Client: My target is eukaryotic translation initiation factor 5A from Eurotiomycetes: MADDEQVAIDIFTGKKLEDLSPSTHNMDVPNVRRQEYQLLDITDDGFLNLMKEDGTPKDDVKLPPGEVGEKIERLFRTEEKDVNVVVLTAMGEEVAMDAKEVAH

My starting design is an antibody Fv: VH: EVQLVESGAEVKKPGSSVKVSCKASGGTFSNLALTWVRQAPGQGLEWVGGFRSYLGTTNYAQKFQGRVTITADESTSTAYMELTSLTSEDTAVYYCARLSLSKHKAFDPWGQGTLVTVSS VL: DIQLTQSPSSLSASVGDRVTITCQASQDISSYRNWYQQKPGKAPNLLIYDTSKLQTGVPSRFRGSGSGTDFTFTISSLQPEDIATYYCQQDRNYLATFGQGTRLEIK

Here is the predicted structure of the unmutated complex.
């Protein structure tokens, strides 16, 4: 439980991908899901309107602060690109962790 | 084993502001998520807002947007909730609580609550 | 904001009775369903998190279940110390909300 919480925090801060050792291989790690969604809009109150693969809306992920949020806004608003947002889910938190320009 | 201790009761006049503190111990403050829940006399629980230090985000209930500010001081392991433009409807006990990732964002533990009374 | 409608608003039952409280969300909340107990003059206390998981130290007579927009809280055999108000809660979209509460009394 405590180890799972720290692992989730490290994933969200970007630390896990750099610091994981083989010794954590057999530990219970939090169930982490990675999904990409097409970005449809960034709302005035700072939420991402995303589209799921089945075409239904997803509106419960917030524009993150810092470099990831700046990248999302730059690609979507300033450069007016088609954008996919990478969302990680762990322990009930859903966090936008990256943005990708969609190839034409 | 996180423990939360809140500041003492306050009496305020309408139109003023209140700033309630929540001191955390027994954890690493930079990993905590803390939240505020209020309860008017005889009423249910109402979420006010909170912050997640590990995401760098602060979120407020729509009802309080524009009147509430939540801040933190890592050097003292203390979070603050400031509510402005008070009316008698803001009379309530204000609880801080930890949003626990290991409990899938449930609130545990809770502070003891701070009574804020707004009267003329 | 996701609204939670809790039923009933108050409830009176005898010791030994099975008690069920329901909560309905205005939209799907999946794995974000929690239940709290609050006794008079005290802070709320976590009972059940993630729909069905018991908090440490909570008696096994308390149970939670649910899916989609609907979730329930059950006390299998009511005890005198269970007099309290019970709240459902969710935190799916960074914005938590609570149900209105259910006041439980013993006949």
């Amino acid at each position: 439980m405590a180890d799972d919480e720290q692992v989730a925090i490290d994933i969200f801060t970007g630390k896990k991908l750099e610091d994981l050792s083989p010794s954590t291989h057999n530990m219970d790690v939090p169930n982490v899901r990675r999904q990409e969604y097409q970005l449809l809009d960034i709302t005035d109150d700072g939420f991402l309107n995303l589209m799921k693969e089945d075409g239904t809306p997803k509106d419960d992920v917030k524009l993150p602060p810092g470099e990831v949020g700046e990248k999302i806004e730059r690609l979507f608003r300033t450069e007016e690109k088609d954008v996919n947002v990478v969302v990680l889910t762990a322990m009930g938190e859903e966090v936008a962790m990256d943005a990708k320009e969609v190839a034409h | 084993e996180v423990q939360l201790v809140e500041s003492g009761a306050e009496v305020k006049k309408p139109g003023s502001s209140v700033k309630v503190s929540c001191k955390a111990s027994g954890g690493t403050f930079s990993n905590l998520a803390l939240t505020w829940v209020r309860q008017a006399p005889g009423q249910g629980l109402e979420w006010v807002g909170g912050f997640r230090s590990y995401l760098g985000t602060t979120n407020y209930a729509q009802k309080f947007q524009g009147r509430v500010t939540i801040t933190a001081d890592e050097s003292t392991s203390t979070a603050y909730m400031e509510l402005t433009s008070l009316t008698s409807e803001d009379t309530a006990v204000y609880y801080c609580a930890r949003l626990s990732l290991s409990k899938h964002k449930a609130f545990d533990p809770w502070g003891q609550g701070t009574l804020v009374t707004v009267s003329s | 904001d996701i609204q939670l409608t809790q039923s009933p608003s108050s409830l009176s039952a005898s010791v030994g009775d099975r008690v069920t409280i329901t909560c309905q969300a205005s939209q799907d909340i999946s794995s974000y369903r929690n239940w709290y107990q609050q006794k008079p003059g005290k802070a709320p206390n976590l009972l059940i998190y993630d729909t069905s998981k018991l908090q440490t130290g909570v008696p096994s007579r308390f149970r939670g279940s649910g899916s989609g927009t609907d979730f329930t809280f059950t006390i299998s055999s009511l005890q005198p110390e269970d007099i309290a108000t019970y709240y459902c809660q969710q935190d799916r979209n960074y914005l938590a909300t609570f149900g209105q509460g259910t006041r439980l009394e013993i006949k």

How does it sit?

Consultant: The structures and outcomes here are all computed predictions about the interface, not measurements. Numbering runs sequentially along each chain.

Target E93 is surrounded by heavy R52, Y54, L101 and K105. Heavy L101 also lies against target E5, I9 and M91, while heavy L55 covers target F12 and V95. Light CDR3 meets target D60 through K62. Each trial alters the template, meaning the best design so far.

Client: What happens in trial 1, with heavy R52→Y, G56→L and S102→G?

Consultant: Predicted binding is far weaker, and no reliable pose emerges. Tyrosine cannot replace the salt bridge from heavy R52 to target E93, a plausible cause, though the three changes cannot be separated.

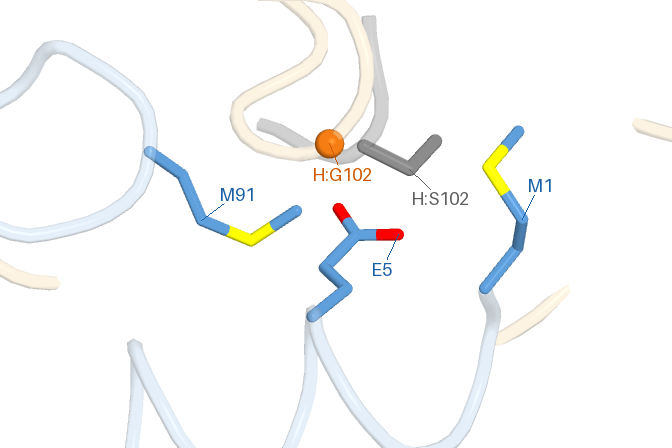
Heavy S102→G is overlaid on the earlier pose, with the old residue gray, the new orange, and target M1, E5 and M91 blue. Each close-up shows one of several predicted models, with close polar atoms joined by dashes; the text follows the consensus of the predictions, so the two can differ.

Client: And trial 2, heavy T58→Y?

Consultant: It ranks lower. This CDR2 threonine hydrogen-bonds to target K62 through its backbone, which tyrosine could also do. The variant has no dependable pose, so contacts leave the drop unexplained.

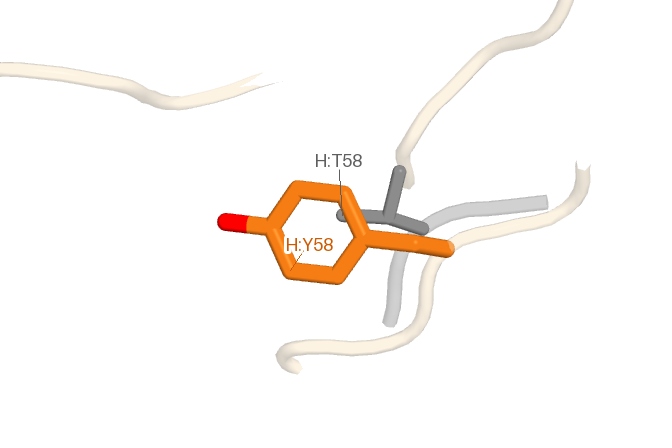
Heavy T58→Y is shown, with no target residue near enough to draw.

Client: Trial 3 is heavy H104→I.

Consultant: That is predicted to strengthen binding, and it becomes the template. The CDR3 histidine only grazes target M91 and G92, whereas isoleucine settles against M91. A nonpolar side chain probably suits that methionine better.

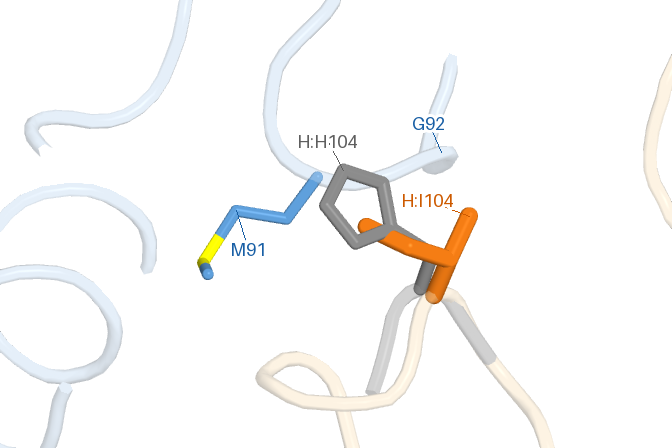
Heavy H104→I appears beside target M91 and G92.

Client: What about trial 4, heavy N59→D and S102→D with light N93→R?

Consultant: This design is predicted to bind more tightly, and all three changes carry forward. Heavy D59 turns a hydrogen bond with target K62 into a salt bridge. Light R93 keeps the contact with target D60, adds one with F47, forms salt bridges to target D45 and D59, and hydrogen-bonds to the latter's backbone.

Meanwhile, heavy D102 sits near the like charge of target E5, light R92 switches its salt bridge from target D60 to D59, and light Y94 leaves target V61. The new charge pairs probably outweigh any costs, but no single change can take the credit.

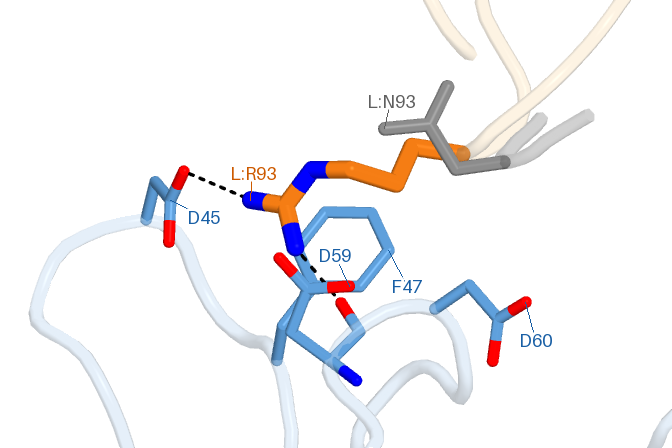
Light N93→R is drawn with target D45, F47, D59 and D60.

Client: Trial 5 combines heavy L55→V and I104→V with light R92→I.

Consultant: It ranks far lower than the template. The shorter valines lose target F12 and most of the contact with M91, respectively. Light I92 cannot pair with target D59, and heavy R52 no longer rests against target E93. These losses may add up.

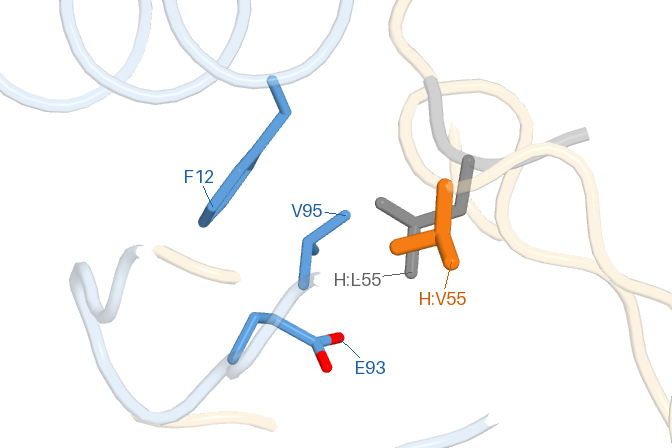
Heavy L55→V is shown with target F12, E93 and V95.

Client: How does heavy G56→N fare in trial 6?

Consultant: Predicted binding is about the same, so the template stays. Either residue only brushes target P65, suggesting that asparagine fits here but gains nothing.

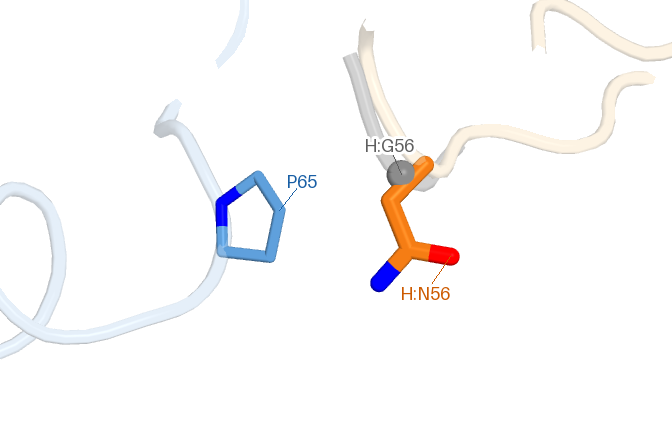
Heavy G56→N appears near target P65.

Client: And heavy R98→K in trial 7?

Consultant: It ranks about level and is not adopted. Lysine preserves the salt bridge from heavy CDR3 to target E5, so either positive side chain seems to serve.

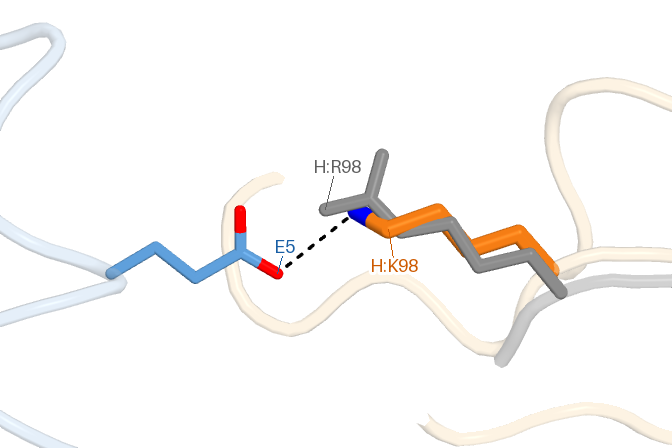
Heavy R98→K is drawn with target E5.

Client: Trial 8 is heavy L55→M.

Consultant: Predicted binding hardly changes, and leucine stays. Methionine holds on to target V95 but gives up F12. That suggests the lost F12 contact is not enough to explain trial 5.

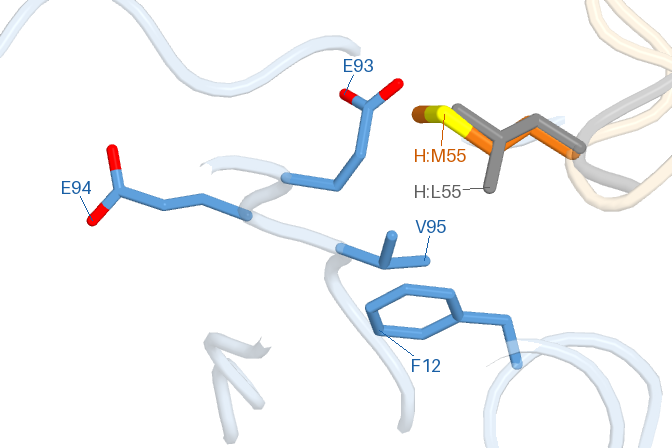
Heavy L55→M is shown among target F12, E93, E94 and V95.

Client: What of trial 9, heavy R98→H and L101→H with light Y94→E?

Consultant: The variant is predicted to bind far more weakly. Heavy H98 loses the salt bridge to target E5. Heavy H101 still touches target E5 and M91 but loses I9, E93 and the backbone hydrogen bond to E5. Light E94 gives up target F47 and the bond to target E94's backbone, and brings negative charge near target E93, which also loses its packing with heavy K105. Both charge matching and nonpolar fit appear to suffer.

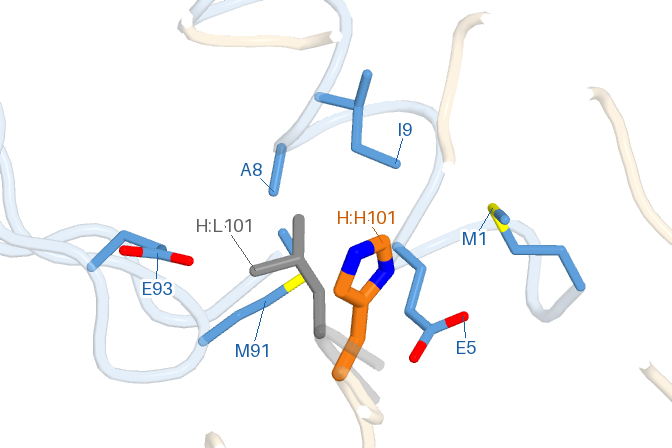
Heavy L101→H appears with target M1, E5, A8, I9, M91 and E93.

Client: Trial 10 has heavy T58→I, D102→S and K105→T.

Consultant: Together they are predicted to weaken binding greatly. Heavy I58 merely skims target K62, and heavy S102 removes the like charge beside target E5. Heavy T105 still lies against target G92 and E93 but loses the hydrogen bond to G92's backbone. Losing that bond and lysine's charge beside an acidic surface is a likely cause, though it is not isolated.

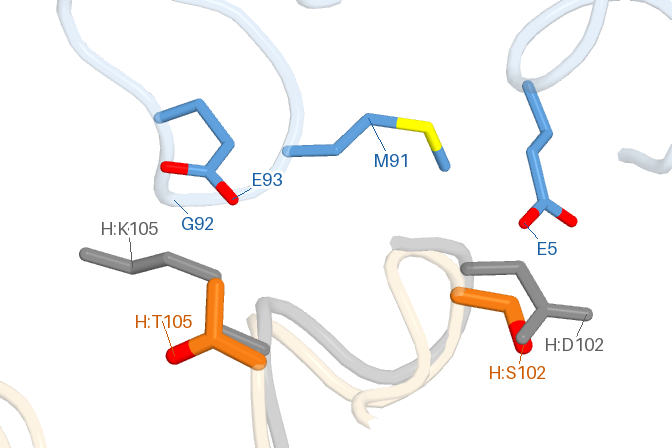
Heavy K105→T and D102→S are drawn with target E5, M91, G92 and E93.

Client: And trial 11, heavy Y54→S, L55→Q and L101→Y?

Consultant: It ranks far lower, with no trustworthy pose. In the template, these residues cover target I9, F12, M91 and V95, and heavy Y54 hydrogen-bonds to target E93. Two polar replacements and a bulkier ring plausibly spoil that largely nonpolar fit.

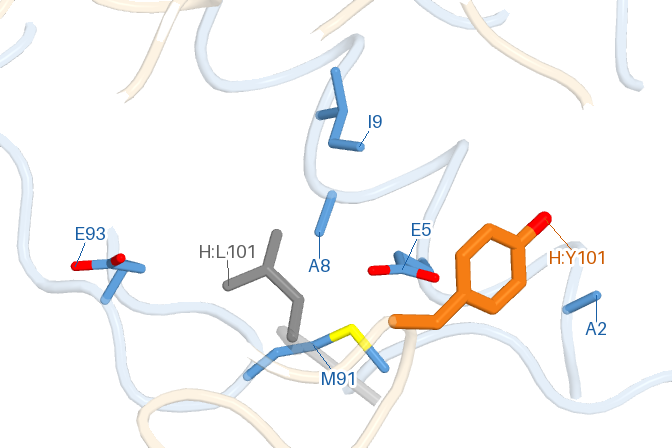
Heavy L101→Y is overlaid on the earlier pose with target A2, E5, A8, I9, M91 and E93.

Client: What does light Y94→F do in trial 12?

Consultant: Predicted binding is essentially unchanged, so tyrosine stays. Phenylalanine still rests on target F47 and K62 but lacks the hydrogen bond to target E94's backbone, while heavy D102 gains contact with target M1. The ring seems to matter more than its hydroxyl.

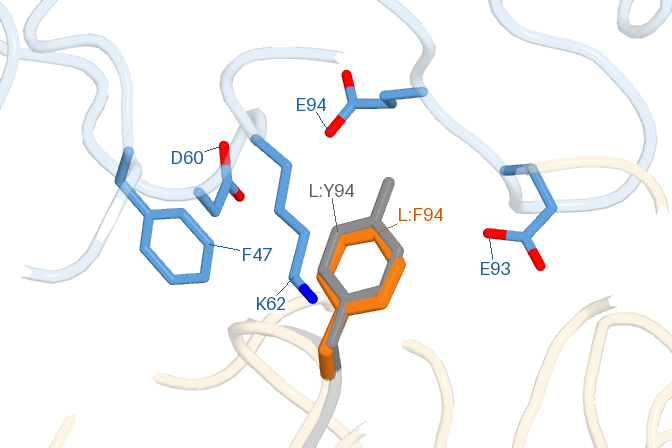
Light Y94→F is shown with target F47, D60, K62, E93 and E94.

Client: Trial 13 combines heavy L55→G and D59→R with light R92→Y.

Consultant: Predicted binding is much weaker, and the pose is uncertain. Glycine has no side chain to cover target F12 and V95, arginine would face the positive target K62, and tyrosine cannot form a salt bridge to target D59. Any of these could contribute.

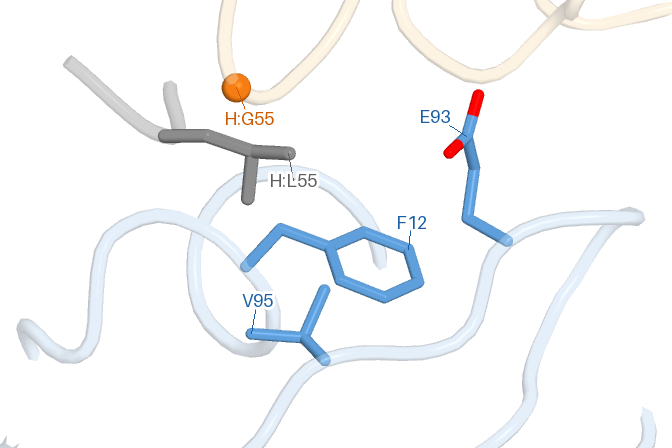
Heavy L55→G appears beside target F12, E93 and V95.

Client: How about trial 14, heavy L101→A and D102→G with light R92→K?

Consultant: That set ranks far lower and yields no convincing pose. Alanine is probably too short to span target I9 and M91, and glycine may loosen heavy CDR3. Lysine keeps the charge facing target D59, but its own effect is unknown.

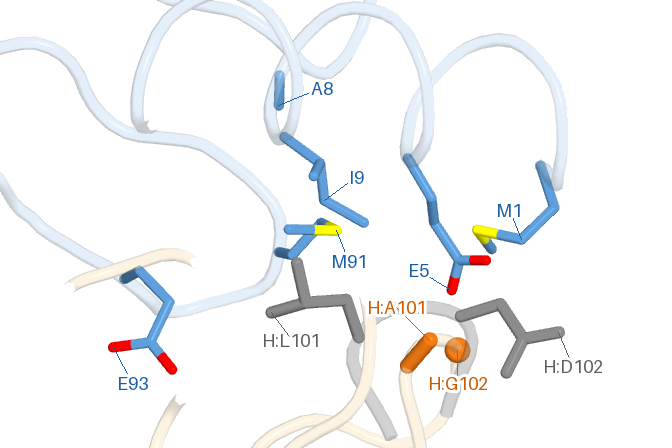
Heavy L101→A and D102→G are drawn with target M1, E5, A8, I9, M91 and E93.

Client: Trial 15 has heavy L99→Q and L101→S with light Y94→N.

Consultant: It is predicted to bind much more weakly. The pose shifts, and heavy Q99 grazes target G92 where leucine grazes E93. Heavy S101 retains only target M91, adding a backbone hydrogen bond there. Light N94 loses target F47 and E94 and scarcely reaches K62.

Elsewhere, heavy N31 leaves target Q6 and I9, and heavy Y54 loses its hydrogen bond to target E93 while gaining F12. New hydrogen bonds from light S30 and Y32 to target D60 and E94 apparently cannot compensate.

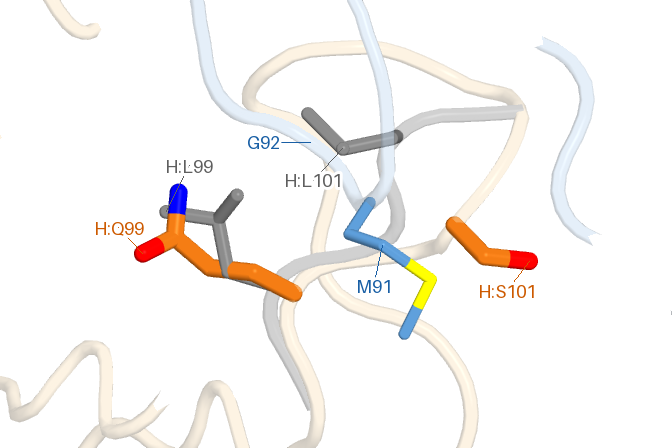
Heavy L101→S and L99→Q appear with target M91 and G92, the old binder overlaid on the new pose.

Client: And trial 16, heavy T57→K, D102→S and K105→A?

Consultant: These changes are predicted to weaken binding sharply, and no reliable pose is found. Heavy K57 may disturb threonine's contact with target P65, and alanine cannot supply heavy K105's hydrogen bond to target G92. This echoes trial 10, but both include heavy D102→S, so the lysine's importance remains an inference.

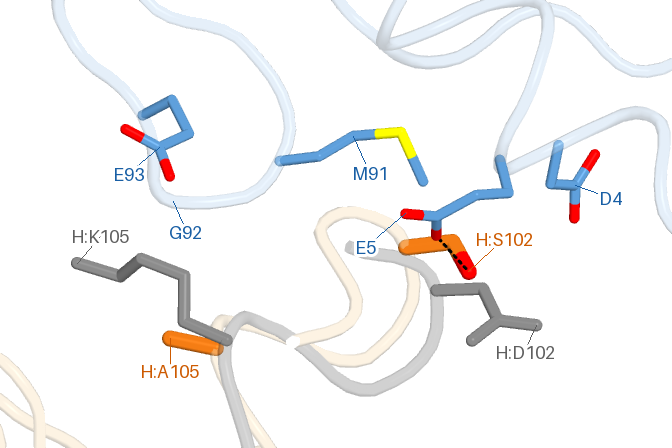
Heavy D102→S and K105→A are shown with target D4, E5, M91, G92 and E93.

Client: Which design comes out best overall?

Consultant: The template from trial 4, carrying heavy N59→D, S102→D and H104→I with light N93→R. It ranks far higher than the start, and its predicted interface is moderately confident. Its sequence is: VH: EVQLVESGAEVKKPGSSVKVSCKASGGTFSNLALTWVRQAPGQGLEWVGGFRSYLGTTDYAQKFQGRVTITADESTSTAYMELTSLTSEDTAVYYCARLSLDKIKAFDPWGQGTLVTVSS VL: DIQLTQSPSSLSASVGDRVTITCQASQDISSYRNWYQQKPGKAPNLLIYDTSKLQTGVPSRFRGSGSGTDFTFTISSLQPEDIATYYCQQDRRYLATFGQGTRLEIK

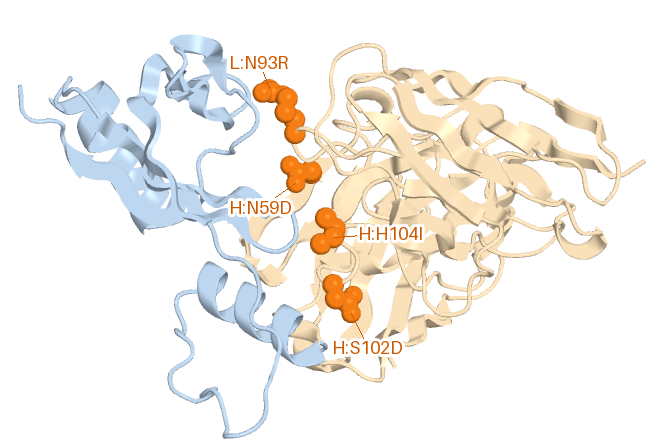
The final complex shows the target in pale blue and the binder in pale orange, with changed side chains as orange spheres.

Client: So what does this target want from a binder?

Consultant: The predictions favor nonpolar packing surrounded by matched charges. That means leucine at heavy 101 against target I9 and M91, leucine or methionine at heavy 55 against target V95, and an aromatic ring at light 94 against target F47 and K62. Isoleucine at heavy 104, on target M91, is the only gain traced to a single change.

They also favor positive residues facing the target's acids: heavy R52 and K105 near target E93, arginine or lysine at heavy 98 for target E5, and light R92 and R93 at the patch around target D45 and D59. Heavy D59 complements target K62, and heavy Y54 offers target E93 a hydrogen bond.

Designs rank lower when they shrink the nonpolar side chains or make them polar, remove or reverse those charges, or place tyrosine at heavy 58. Most of that evidence comes from combined changes, so it supports the overall pattern more firmly than any one position.